Side-chain changes in a nanobody against a fungal adenine phosphoribosyltransferase

The starting design is a nanobody modelled with its CDR3 loop reaching into adenine phosphoribosyltransferase, a purine salvage enzyme, and its other loops resting alongside. All structures and binding effects here are computed, not measured, and may be mistaken.

Target sequence: MSTSSHPPASKPDPTVNADASQRRLSSSDAAGSAELANLKVNLKSALRQFPDFPSKGILFEDILPIFADASLHQKLVRALELHVSKNYAQKPDVIVGLEARGFLFGPSLALALGAAFVPVRKQGKLPGPTETASYEKEYGQDFFQIQADAIKKGQRVIIVDDIIATGGSAGAAGDLVQRLGGELLGYLFILELDFLKGRDKLNAPVYTLLSGQESKME

Starting binder: EVQLVESGGGLVQAGGSLRLSCAASGFLSGASFMYWYRQAPGKEREWVAAIFPGNRTRYADSVKGRFTISRDNSKNTVYLQMNSLKPEDTAVYYCNVLVFDSSYEPEHYWGQGTQVTVSS

In silico complex, binder last:
Amino acid sequence: MSTSSHPPASKPDPTVNADASQRRLSSSDAAGSAELANLKVNLKSALRQFPDFPSKGILFEDILPIFADASLHQKLVRALELHVSKNYAQKPDVIVGLEARGFLFGPSLALALGAAFVPVRKQGKLPGPTETASYEKEYGQDFFQIQADAIKKGQRVIIVDDIIATGGSAGAAGDLVQRLGGELLGYLFILELDFLKGRDKLNAPVYTLLSGQESKME
Amino acid sequence: EVQLVESGGGLVQAGGSLRLSCAASGFLSGASFMYWYRQAPGKEREWVAAIFPGNRTRYADSVKGRFTISRDNSKNTVYLQMNSLKPEDTAVYYCNVLVFDSSYEPEHYWGQGTQVTVSS
């Protein structure tokens, strides 16, 4: 059982097994992994479920209680910070958040990581010269934009949003980042609608914090 | 703008069959949630059937075994095959599509309805 990350004495033994397929993590990695696992349990328990919302047969998972509680919001940001610190060899220079719910935590995560925050918005919402990318939604196309000077060539970028569904909006954001010359390190989400297979449209690493959550259909 | 047009309603004797169609004037994907509802005179609209992503289907108890929902994404059309019709199936039948926009906000679209009348 993973332990609270408080005392160093609670860290797992760093002694490594000679079996290459069973290599143990270092003690600092193990402590970080245990803290992350505990944070995910706490965050998952805060989710609310609404049956038959927005329509019959759908079990909707509501993440808004996390933001309505300052402690849970801090835990969300900490969990994502731990994931980024552990899994990316290079820190991001920029967090790109997608309108609108990527704005709920993207700026806070950027501050925690020492990165800038850049919004991607629906067409017509940003002033100045913009780059535009289209994506298909279930009934047509939509368009996302980023300001043309928002990302400098070679800057390392992580894209964030609250939930990945079809992957279209996230993919369009990735295209915009790369078009400006940014290095797309990956995508971070809180939840994922697995049955829509949106991660398959993305060509960079995808992390969903509360994985194993699916829209339930009865 | 997505517009839904139902067709295939009409007058049929009890025990008969009808096939309803709902054509969309826009792109529908296999990721859409599609529903049939009905409303008899003086009654509230009630859910009849649903087809979910992955072609999983659900039915109201009153129609199980008699009605079949299906879809053809290449034609942007959802169907309701209604067999063994009963007078209590008499209603206006409505097509309903649920989609989520890029911000994962639900959007509902309704057709105008098609009348089904089952005579005894």

Numbering is sequential along each chain, not by an antibody scheme. The binder's Y104 lies against target F60, I163 and L193, while its Y35 and W47 meet target K56. Changes always refer to the binder, and each candidate is compared with the parent sequence, the best design so far.

The first candidate is A31N+P53W+S103F. A31 (CDR1) contacts target E138, P53 (CDR2) contacts target F195 and L196, and S103 (CDR3) hydrogen-bonds to the backbone of target E99. This binder should bind less avidly than the parent sequence. No reliable pose emerges. Three larger side chains may crowd the interface, but their effects cannot be separated.

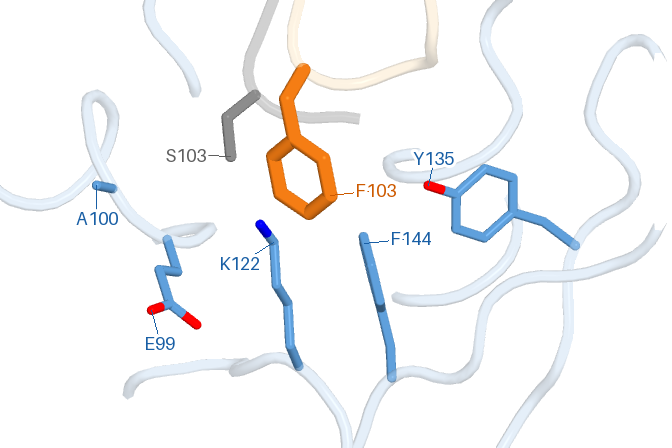
S103F near target E99, K122 and Y135, with the old side chain gray, the new one orange and target residues blue. Throughout, dashed lines are the polar contacts of just the one model drawn; the text counts only contacts that most of the models share.

In F33E+S102L, F33 (CDR1) starts against target I58 and F195, and S102 (CDR3) hydrogen-bonds to target Y135. Once this variant is adopted, the binder is predicted to bind far more loosely, and its placement is uncertain. A charge on a hydrophobic patch or a leucine in a polar site could be responsible.

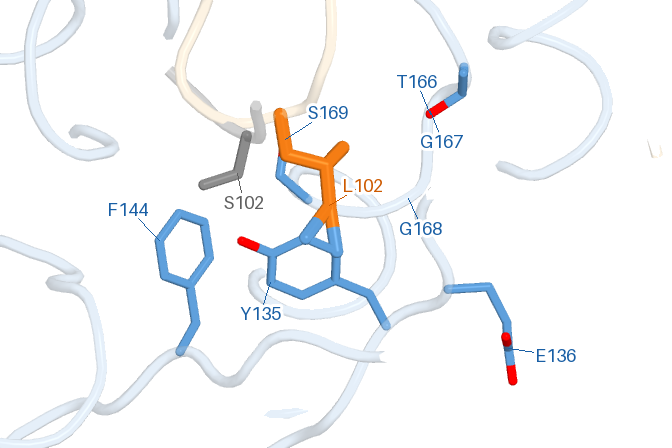
S102L near target Y135, T166 and S169.

F33L+R58L+S103A revisits F33 and S103 and also replaces R58 (CDR2), which hydrogen-bonds to the backbone of target E218. The predicted result is tighter binding, and this becomes the parent sequence. L33 retains target I58 and F195, while L58 and A103 only graze target G57 and I163, respectively. Nearby, binder F52 gains target I58 and Y104 adds packing against target R101. Smaller side chains may let the loops settle closer, though no single change can be credited.

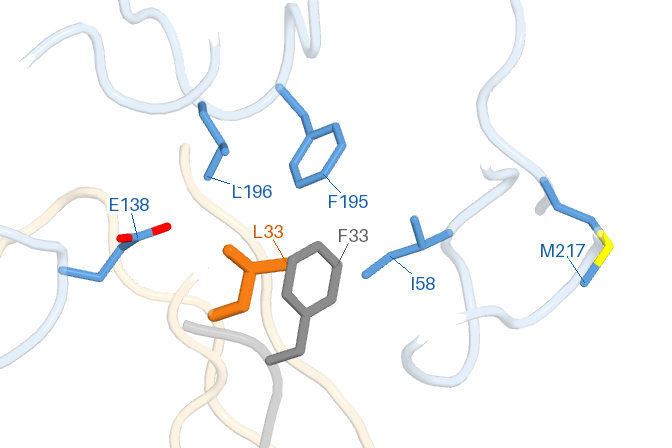
F33L near target I58 and F195.

Y35K replaces a tyrosine beside CDR1 that lies against target S55 and K56 and hydrogen-bonds to the latter's backbone. It is likely a major setback. K35 keeps only a hydrogen bond to target S55, and binder L33 loses both hydrophobic partners. The ring probably supports this whole patch, where lysine would also bring a like charge near target K56.

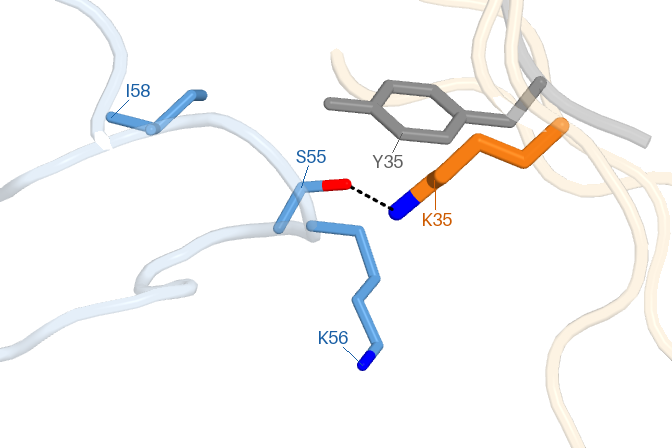
Y35K near target S55, K56 and I58.

L33I+V97I alters L33, on target I58 and F195, and V97 (CDR3), on target Y139. This binder should bind about as avidly as the parent sequence, which stays. Both isoleucines preserve those contacts, suggesting some tolerance for aliphatic shape.

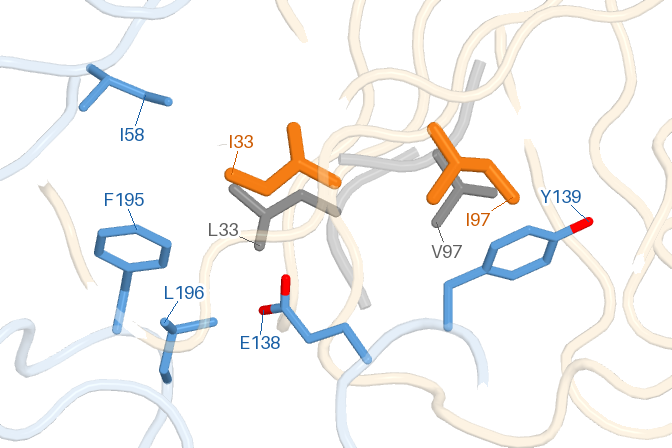
L33I+V97I near target I58, Y139 and F195.

F27R replaces a CDR1 ring that only brushes the target's E136 to G140 stretch. With this change, the binder is expected to bind much as before, so it is not kept. R27 forms a salt bridge with target E136, but such a pair may gain little if water competes for both charges.

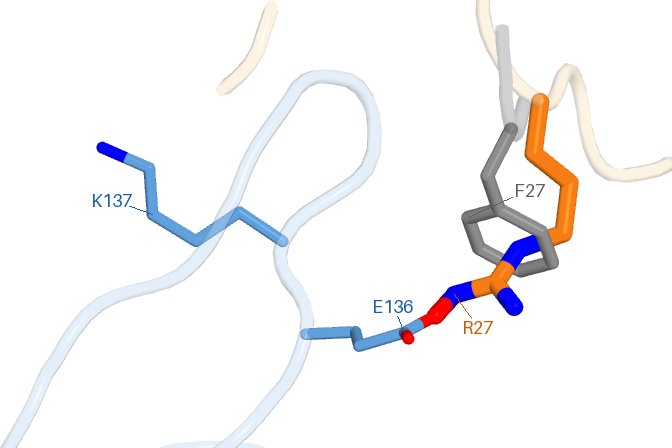
F27R near target E136 and K137.

In L28S+L98Q, L28 (CDR1) starts against target Y139 and L98 (CDR3) against target P54. The pair produces much weaker predicted binding. S28 has no lasting contact, and binder L33 loses target F195, although Q98 retains target P54 and hydrogen-bonds to target S55. Lost hydrophobic packing plausibly outweighs that bond, but either change could dominate.

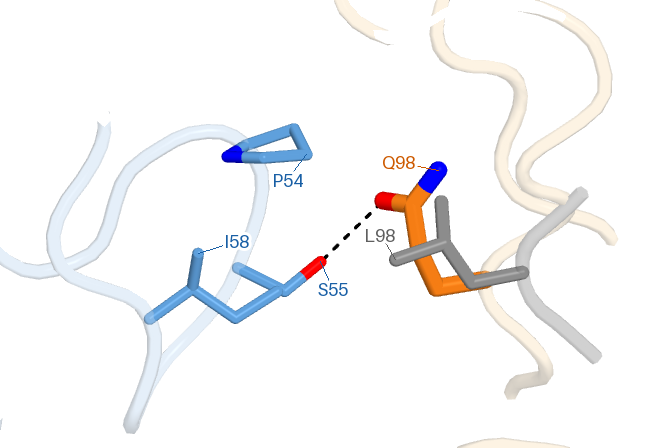
L98Q near target P54 and S55.

A31G+S102N alters A31, now only skimming target E138 and L196, and S102, which has no stable partner in this parent sequence. It is likely a wash and is set aside. G31 remains marginal, and N102 hydrogen-bonds to target R101. A modest polar residue appears to be tolerated at 102.

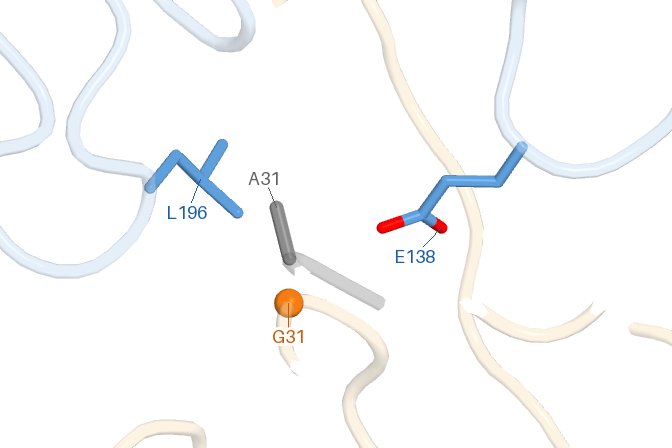
A31G near target E138 and L196.

D101E lengthens a CDR3 acid that contacts target K137 and hydrogen-bonds to target T166 and the backbone of G168 and S169. This binder should bind more avidly than the parent sequence, and replaces it. E101 stays against target K137 but loses those hydrogen bonds and approaches the like-charged target D142, while binder A103 gains target L193. The loop may seat better, but the contacts do not clearly explain the gain.

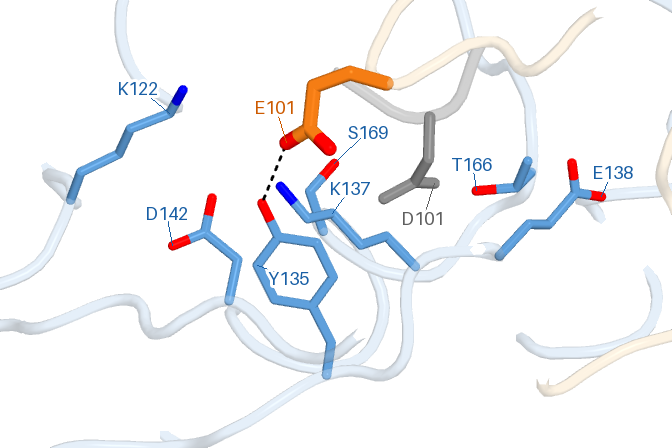
D101E near target K137, D142, T166 and S169.

V99T+E107R alters two CDR3 residues: V99, against target E138, and E107, which has no consistent contact. With both adopted, the binder is predicted to bind more tightly, and they are carried forward. T99 retains target E138 and R107 just reaches target Y139, while binder S29 and S32 lose hydrogen bonds to target E138. A more polar, less negative surface may suit this acidic loop, though neither change is tested alone.

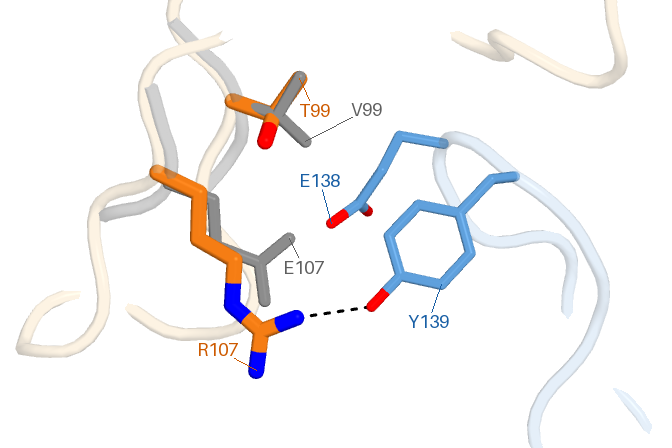
V99T+E107R near target E138 and Y139.

T99K replaces the threonine resting on target E138. It leaves predicted binding essentially unaltered and is not retained. K99 forms a salt bridge with that glutamate, but binder V2 and F27 lose target Y139, and L28 loses a backbone hydrogen bond to target E138. The gains and losses may cancel.

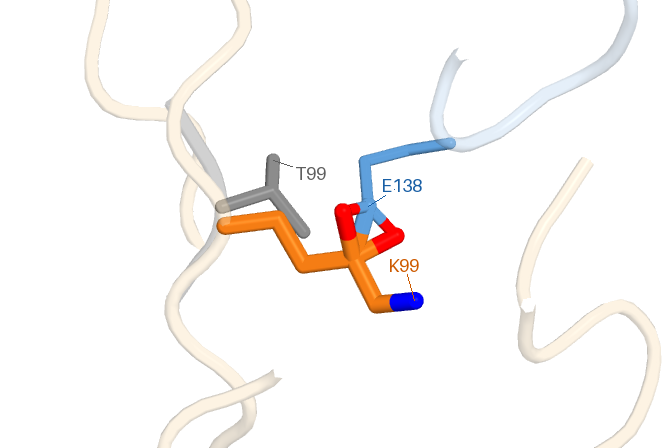
T99K near target E138.

F27W enlarges a ring that now lies against target Y139. It likely makes little difference, and the parent sequence stands. W27 only grazes target E138, and binder L28 loses its backbone hydrogen bond. Together with F27R, this suggests that position 27 is permissive.

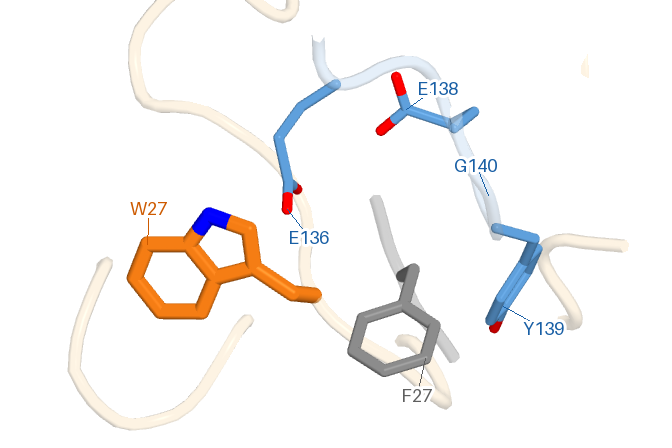
F27W near target E138 and Y139.

S29R replaces a CDR1 serine with no persistent target contact. This binder should bind about as avidly as the parent sequence, which is kept. R29 finds no partner either, so its charge probably stays in solvent.

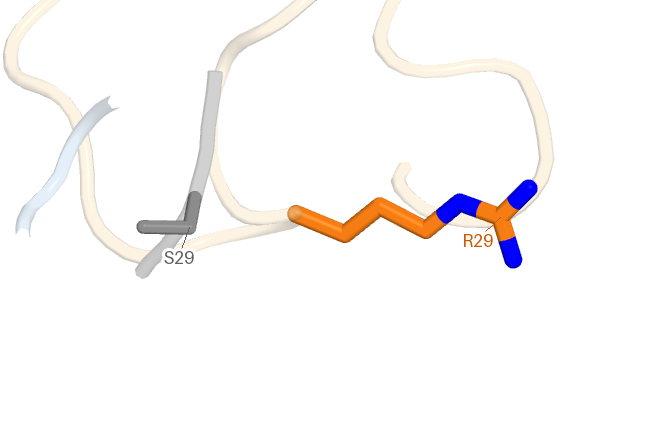
S29R, with the old binder laid onto the new pose and no target residue close enough to draw.

L33Q+Y104F alters L33, on target I58 and F195, and Y104 (CDR3), which sits among target F60, D62, I63, L64, R101 and I163 and hydrogen-bonds to D62 and the I63 backbone. With this variant, the binder is expected to bind far more loosely, and no dependable pose is found. Phenylalanine lacks the hydroxyl for those bonds, and glutamine, like glutamate earlier, makes position 33 polar. Either could account for the loss.

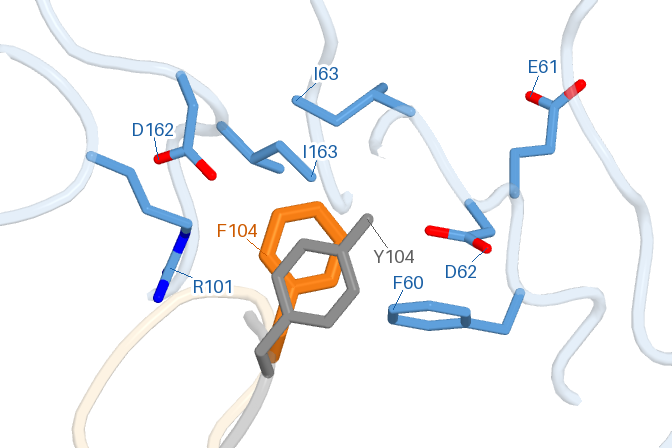
Y104F near target F60, D62 and I63, with the variant laid onto the earlier design's pose.

S102M replaces a serine that now hydrogen-bonds to target R101. It produces much weaker predicted binding. M102 loses that bond and only brushes target E99 and R101, while binder F27 loses target Y139. Since asparagine is tolerated and leucine appears in another poor candidate, this charged site probably disfavors larger hydrophobic side chains.

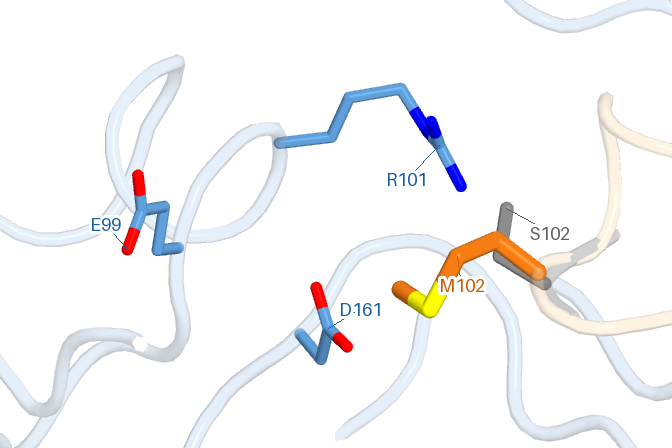
S102M near target E99, R101 and D161.

The best design overall carries F33L+R58L+V99T+D101E+S103A+E107R. It is predicted to bind far better than the start, through a confidently modelled interface in which binder E101 forms a salt bridge with target K137.

Final binder: EVQLVESGGGLVQAGGSLRLSCAASGFLSGASLMYWYRQAPGKEREWVAAIFPGNRTLYADSVKGRFTISRDNSKNTVYLQMNSLKPEDTAVYYCNVLTFESAYEPRHYWGQGTQVTVSS

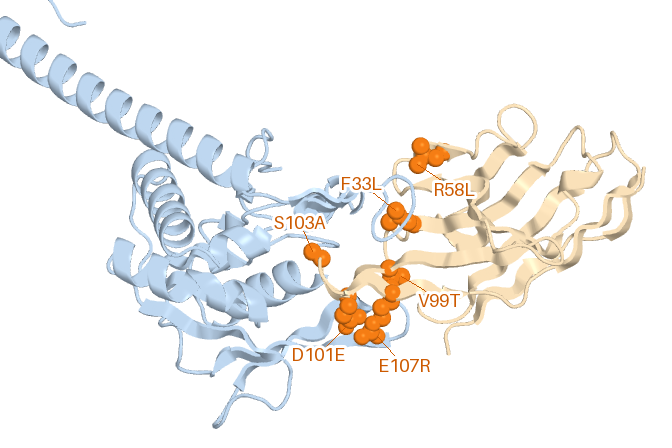
The final complex, with the target pale blue, the binder pale orange and side chains that differ from the start as orange spheres.

The predictions favor a CDR3 with tyrosine at 104, reaching target F60 and D62, a small polar residue at 102 beside target R101, and glutamate at 101 beside target K137. Alanine at 103 accompanies a gain, though only in combination. Around this core, they favor tyrosine at 35 against target S55 and K56, and a hydrophobic residue at 33 on target I58 and F195. Binder F52 and F100 also cover the F195 patch, but are untested. Leucines at 28 and 98 are best retained, and T99 with R107 suits the target's E138 loop.

The clearest changes to avoid are lysine at 35 and methionine at 102. Polar residues at 33, bulk at 53 or 103, and removal of the Y104 hydroxyl are suspect on the evidence of combined changes. Extra salt bridges from positions 27 and 99 bring no predicted benefit.